Design review of a minibinder against a Bradyrhizobium acyl carrier protein

The starting design was a 79-residue helical minibinder that lay with its first helix against an acyl carrier protein from an unclassified Bradyrhizobium. All structures and binding changes described here were computed, not measured.

Target: MASTFEQVADILADHCSTPRAQIKPESHILDDLAIDSLDFLDSAYALDKHFGVRLPMERFANDDLWEVAKVSAAIDELLAAKGRAAN

Starting design: SPRAAAERRARLQAEIGLIIALMFINEIRRDRENAEEIGEIVEGVFAFIDRKIPLAAEALRAGFQRQLDELKEQLRALQ

Co-folded model of the target and the binder:
Amino acid sequence: MASTFEQVADILADHCSTPRAQIKPESHILDDLAIDSLDFLDSAYALDKHFGVRLPMERFANDDLWEVAKVSAAIDELLAAKGRAAN
Amino acid sequence: SPRAAAERRARLQAEIGLIIALMFINEIRRDRENAEEIGEIVEGVFAFIDRKIPLAAEALRAGFQRQLDELKEQLRALQ
């Protein structure tokens, strides 16, 4: 069973030329990945669709979510909130 | 270099912020509500876009400026 980090990293790797093995929890998506602005936005959309969530894009605009571990944690929080609402 | 890396990050962040802001304005344009209240919000977002366009990659600046000018014209025509 793949962790949230592993699934996030897989999706990011689909949208850039950075080898999957180089993507770490501490990676900064803009600094450490060979990704441009449109590829990033496509990957964010892919993450939303894959997990069934809506990433808070304003947090990227505010320089708050660029580490892969933080994206993974935000997704985990959104999934937990979604599970509470469904109950 | 650290300077070049910081400039790349700032450029990418500006481009992403521009795209998000333009999408937001287009949503407001289609959903027209309380014209006075929405107008003030739209002016603030236009000012943000104006500040960020110079930070985008040179090749992209003209495209962002054209989208901004078109949105301004479309919103002006509704008033």
């Amino acid at each position: 069973m793949a962790s949230t980090f592993e699934q996030v990293a897989d999706i990011l790797a689909d949208h850039c030329s950075t080898p999957r093995a180089q993507i770490k929890p501490e990676s900064h998506i803009l600094d450490d990945l060979a990704i441009d602005s449109l590829d990033f936005l496509d990957s964010a959309y892919a993450l939303d669709k894959h997990f069934g969530v809506r990433l808070p894009m304003e947090r990227f605009a505010n320089d708050d979510l660029w580490e892969v571990a933080k994206v993974s944690a935000a997704i985990d929080e959104l999934l937990a909130a979604k599970g509470r609402a469904a109950n | 270099s650290p300077r070049a890396a910081a400039e790349r990050r700032a450029r990418l962040q500006a481009e992403i912020g521009l795209i998000i802001a333009l999408m937001f304005i287009n949503e407001i344009r289609r959903d027209r509500e309380n014209a006075e209240e929405i107008g003030e919000i739209v002016e603030g977002v236009f000012a943000f876009i104006d500040r960020k366009i110079p930070l985008a990659a040179e090749a992209l600046r003209a495209g962002f400026q054209r989208q901004l000018d078109e949105l301004k014209e479309q919103l002006r025509a509704l008033q």

At the polar end of the interface, binder Arg8 hydrogen-bonded to the backbone of target Leu30, Leu33 and Ile35. Binder Arg9 hydrogen-bonded to target His28 and formed salt bridges with Asp31 and Asp63, while binder Gln13 and Glu15 hydrogen-bonded to target Asp63 and Ser37, respectively. Binder Leu12, Ile16, Ile19 and Ile20 covered a largely nonpolar patch that included target Leu30, Phe40, Leu41, Met57 and Trp66. Each variant was made from the baseline, the best design up to that point.

Variant 1. Q13K/A56L/Q74E was predicted to bind more loosely than the baseline and was dropped. Binder Gln13 had rested on target Leu30 and hydrogen-bonded to Asp63, whereas binder Ala56, in a loop, and Gln74, in the third helix, had made no lasting contact. The variant could not be placed reliably, so its contacts offered no explanation.

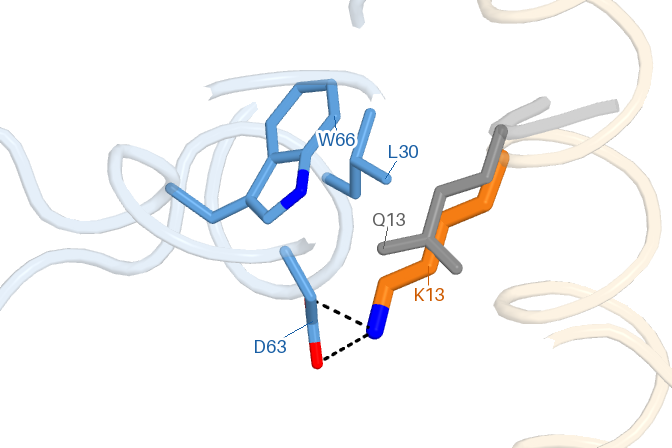
Q13K near target Leu30, Asp63 and Trp66, with the old side chain gray, the new one orange and target residues blue. In every panel, a dashed line is a polar contact in that particular model; some don't hold up in repeat predictions, and the text doesn't count them.

Variant 2. R8L/L12H/Q13S was a predicted setback, again with an uncertain binding mode. Leucine could not supply the hydrogen bonds of binder Arg8, histidine put a polar ring where Leu12 had covered target Leu30, and serine shortened position 13. Any of these might have contributed.

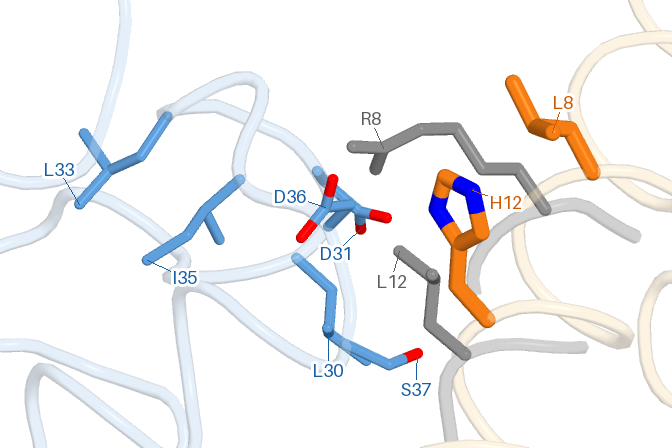
L12H and R8L near target Leu30, Leu33, Ile35, Asp36 and Ser37.

Variant 3. Carrying G17F/V42I, the binder was predicted to bind far better and became the baseline. Binder Gly17 had made no stable contact, but Phe17 lay against target Phe60, Ala61 and Trp66. Binder position 42, in the second helix, stayed out of contact, although Ile41 and Phe48 on that helix now reached target Glu58 and Ala61. Binder Arg8 lost its bond to target Leu33, and Arg9 its salt bridge to Asp63. Burying a ring against an aromatic patch was the likeliest source of the gain, though neither mutation was tested alone.

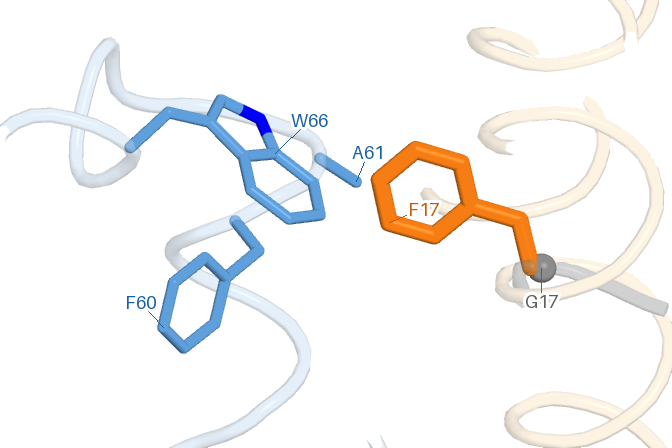
G17F with target Phe60, Ala61 and Trp66.

Variant 4. With R8Y, the binder was expected to attach more firmly, and the mutation was kept. Binder Arg8 had hydrogen-bonded to the backbone of target Leu30 and Ile35, whereas Tyr8 only grazed Ile35 and Asp36. The contacts did not explain the gain, but it suggested that those bonds were dispensable.

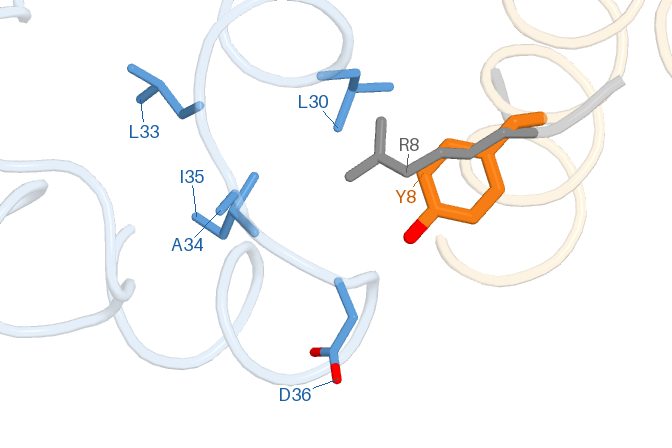
R8Y beside target Leu30, Ile35 and Asp36.

Variant 5. Y8R/I19V/A56V was modelled as tighter still and became the baseline. Binder Arg8 regained its bonds to target Leu30 and Ile35, Val19 touched target Leu41 as isoleucine had, and position 56 remained out of contact. Binder Arg9 lost a contact with target Leu30. Since this design differed from variant 3 only by I19V/A56V, that pair appeared helpful, for reasons the contacts did not reveal.

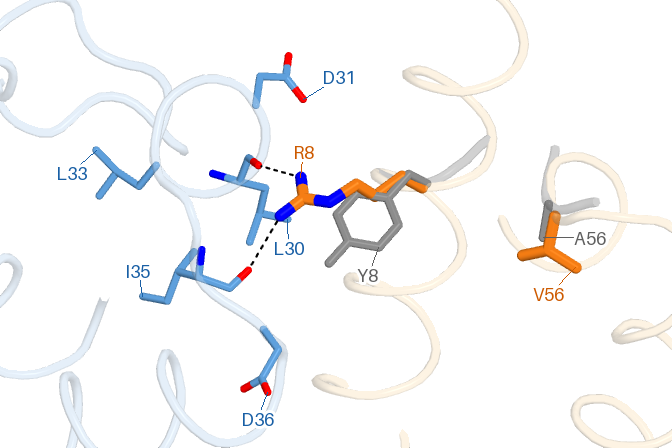
Y8R and A56V, shown with target Leu30, Asp31 and Ile35.

Variant 6. R9P/E27S/F48L was a large predicted setback and gave no dependable structure of the complex. Binder Arg9 had engaged target His28 and Asp31, Phe48 had lain against target Ala61 and Asn62, and Glu27 had made no regular contact. Proline removed a charge and may have distorted the first helix, while leucine offered less surface at position 48.

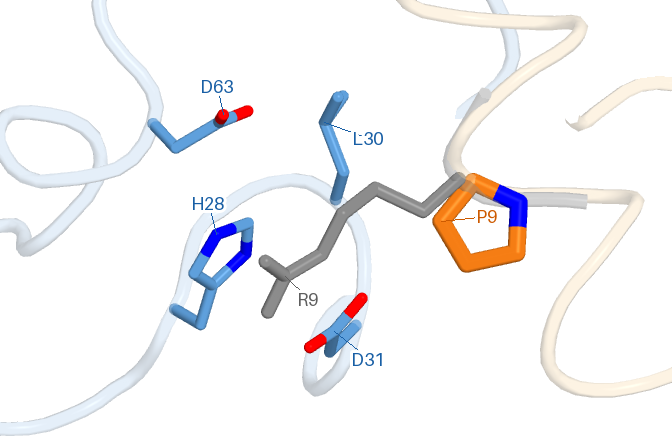
R9P, laid onto the earlier design's pose, near target His28, Leu30, Asp31 and Asp63.

Variant 7. Carrying R8K/R9K/I20L, the binder was predicted to bind worse than the baseline. Binder Lys8 made no lasting contact in place of the arginine's backbone bonds. Lys9 kept the salt bridge to target Asp31 but lost His28, and Leu20 touched target Leu41 and Met57 as isoleucine had. Lysine, lacking arginine's broad hydrogen-bonding head, preserved the charge but only some of the contacts.

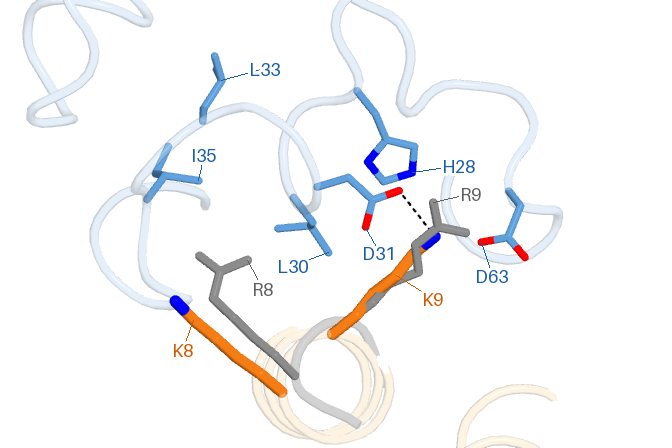
R9K and R8K near target His28, Leu30, Asp31 and Ile35.

Variant 8. With R9K alone, the binder was expected to attach about as firmly, and the baseline stood. Binder Lys9 again paired with target Asp31 and gave up His28, while binder Ile16 lost touch with target Trp66. A positive charge therefore seemed sufficient at position 9, which pointed to R8K, I20L or the combination as the problem in variant 7.

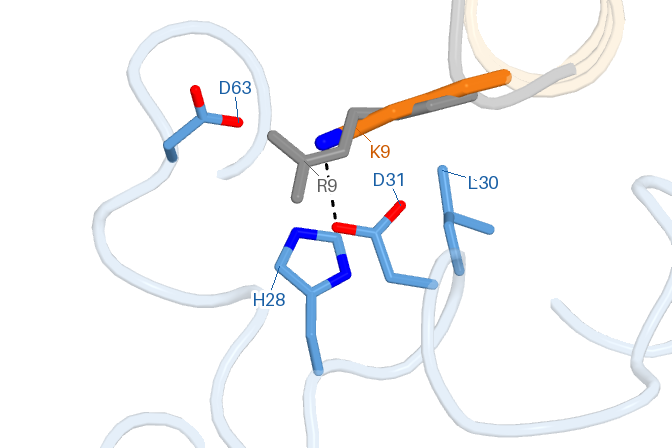
R9K near target His28 and Asp31.

Variant 9. I16N/F17W was modelled as far looser and could not be positioned with confidence. Binder Ile16 had sat against target Ser37, Phe40 and Trp66, with Phe17 beside it on Phe60, Ala61 and Trp66. Asparagine may have been costly to bury there, and tryptophan may have been too large, but the two effects could not be separated.

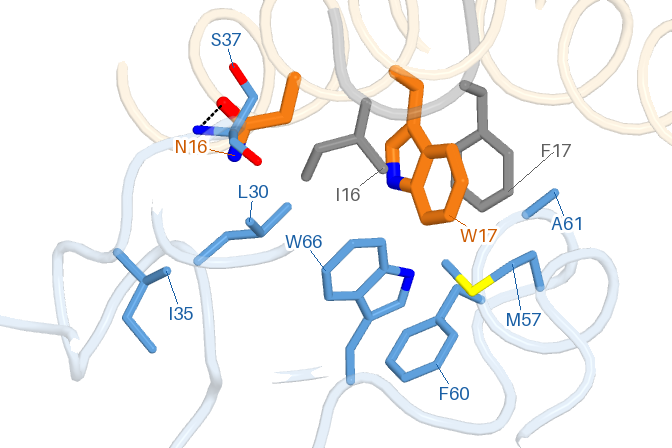
I16N and F17W near target Ser37, Phe60, Ala61 and Trp66.

Variant 10. F24K/V45R was a neutral change in the predictions and was not kept. Binder Val45 had only brushed target Glu58, and Arg45 formed a salt bridge with it. However, binder Phe24, which had rested on Glu58, became a lysine close to the like charge of target Arg54. Nearby packing also shifted: binder Gln13 reached target Trp66, and Ile16 replaced Ile20 against target Leu41. The new attraction and repulsion may have cancelled.

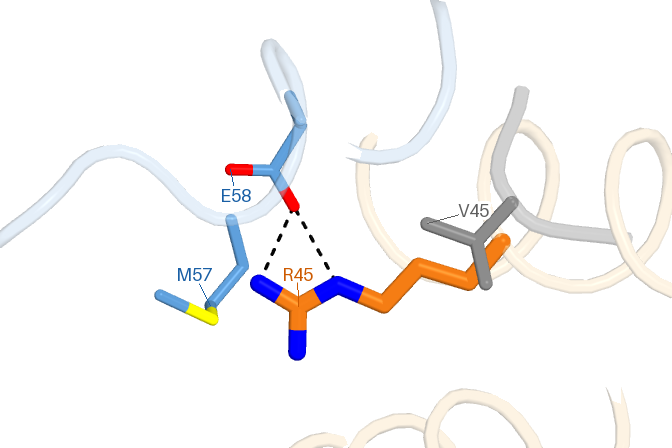
V45R with target Met57 and Glu58.

Variant 11. Carrying I16F, the binder was predicted to bind far worse. Binder Phe16 kept target Phe40 and Trp66 and added Leu41 and Met57, but lost Ser37. Binder Leu12 and Glu15 also stopped packing against Ser37, and Ile20 against Leu41. The ring probably was too bulky to let its neighbors seat properly, so extra hydrophobic contact at one position did not help.

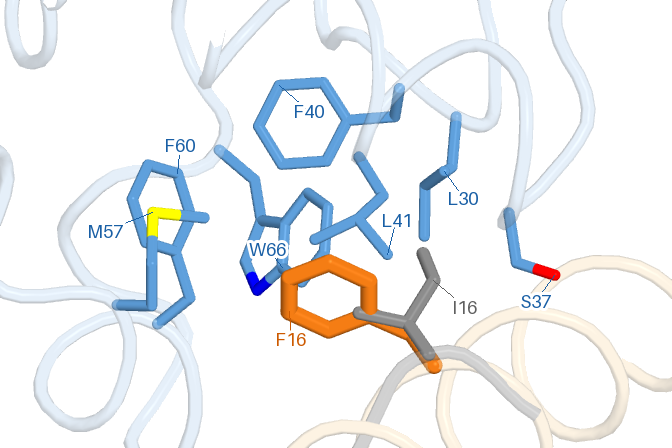
I16F among target Ser37, Phe40, Leu41, Met57 and Trp66.

Variant 12. With I16Q/K52L, the binder was expected to attach much less firmly, and no reliable arrangement emerged. Glutamine put a polar amide where binder Ile16 had met target Phe40 and Trp66. Leucine removed the charge with which binder Lys52, in the second helix, had paired with target Asp63. Either change could have been costly.

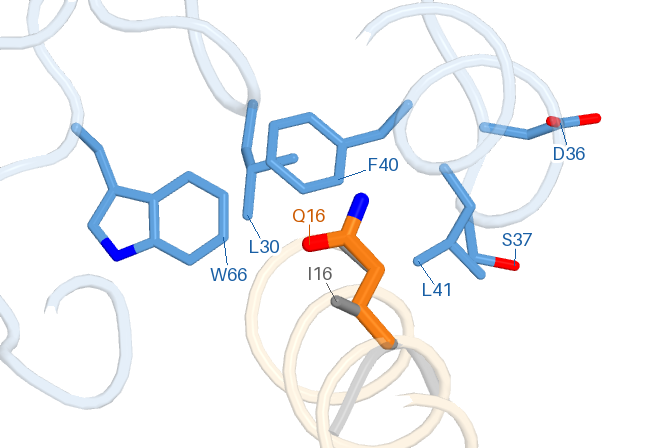
I16Q, laid onto the earlier design's pose, near target Ser37, Phe40 and Trp66.

Variant 13. R9P/I41A was modelled as looser than the baseline. Binder Pro9 only skimmed target Leu30 and Asp31, without the arginine's salt bridge or its bond to His28. Binder Ala41 still touched target Glu58, now joined by binder Val45. The lost charge pairing was a plausible cause, though the smaller side chain at position 41 may have shared the blame.

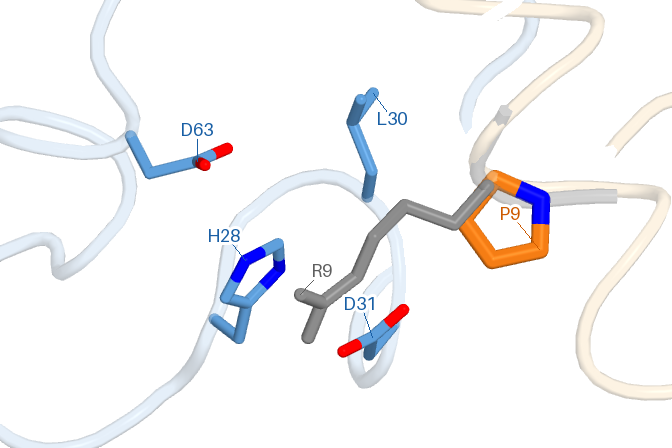
R9P with target His28, Leu30 and Asp31.

Variant 14. Q13I/I16M/I41R was a large predicted setback. Binder Ile13 added target Trp66 to its Leu30 contact, and Met16 kept the partners of Ile16. Binder Arg41, replacing an isoleucine that had rested on target Glu58, ended up near the positive Arg54. Binder Leu12 lost target Asp36 and Ser37, and Arg8 lost its bond to Ile35. Repulsion and a less well seated first helix could both have contributed.

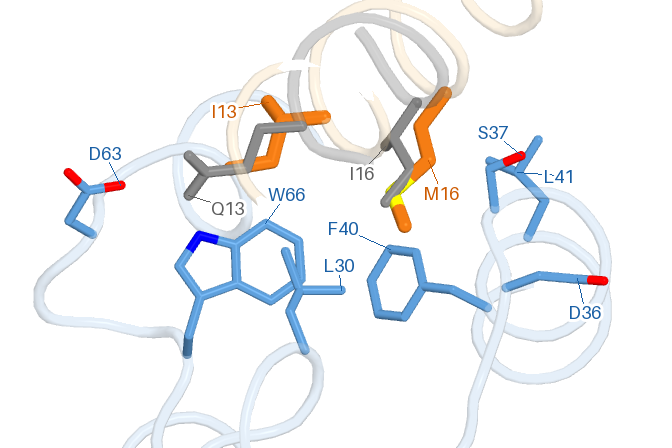
I16M and Q13I near target Leu30, Ser37, Phe40 and Trp66.

Variant 15. Carrying R9E/L12M, the binder was predicted to bind far worse, with no clear placement on the target. Glutamate reversed the charge with which binder Arg9 had paired with target Asp31, making repulsion a reasonable explanation. Methionine, replacing binder Leu12 against target Leu30, Asp36 and Ser37, was not tested separately.

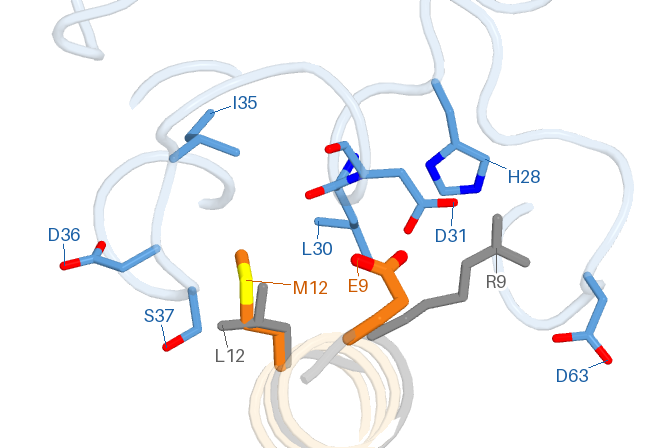
L12M and R9E, laid onto the earlier design's pose, near target Leu30, Asp31, Asp36 and Ser37.

Variant 16. With R8H/E15S/V19I, the binder was expected to attach much less firmly. Binder His8 held no stable contact in place of the arginine's backbone bonds, Ser15 only grazed the target Ser37 that glutamate had hydrogen-bonded, and Ile19 stayed on target Leu41. New contacts from binder Arg9 to target Leu30, and from the Leu12 backbone to Ser37, evidently did not compensate. No single mutation could be blamed.

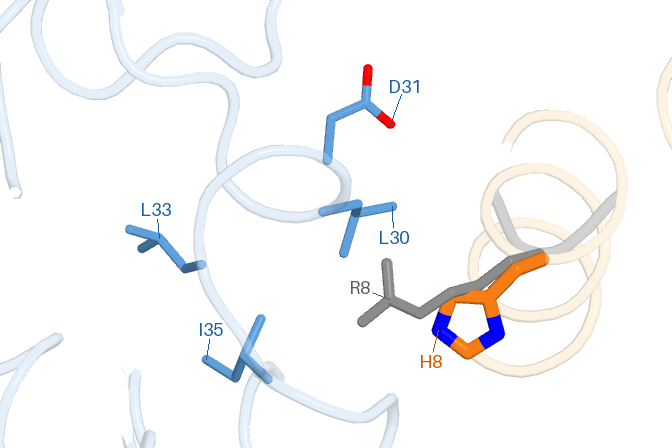
R8H near target Leu30, Asp31, Leu33 and Ile35.

The best design was variant 5, which differed from the start by G17F/I19V/V42I/A56V. It was predicted to bind far better than the start, with a confidently modelled interface.

Final design: SPRAAAERRARLQAEIFLVIALMFINEIRRDRENAEEIGEIIEGVFAFIDRKIPLVAEALRAGFQRQLDELKEQLRALQ

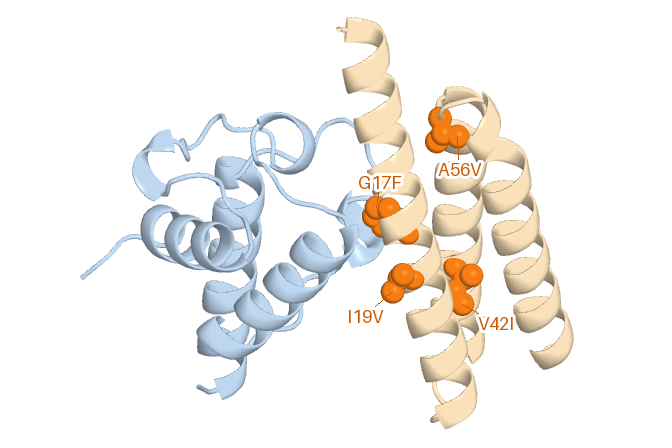
The final complex, with the target pale blue, the binder pale orange and the side chains that differ from the start as orange spheres.

Overall, the predictions favored a closely fitted hydrophobic face on the binder's first helix. It centered on Ile16 against target Phe40 and Trp66, and Phe17 against target Phe60, Ala61 and Trp66. Binder Leu12 covered target Leu30, and the aliphatic Val19 and Ile20 covered Leu41, with Ile20 also reaching Met57. Position 16 appeared the least forgiving: phenylalanine alone was strongly disfavored, as were the combinations containing asparagine, glutamine or methionine.

Around that core, the predictions favored arginine or lysine at binder position 9, facing target Asp31, and arginine or tyrosine at position 8. The best design also retained binder Glu15 against target Ser37, Phe48 against Ala61 and Asn62, and Lys52 against Asp63, though none was tested alone. The changes to avoid, on this computed and mostly combined evidence, were extra bulk or polarity at position 16, proline or a negative charge at position 9, and positive side chains at positions 24 or 41, close to target Arg54.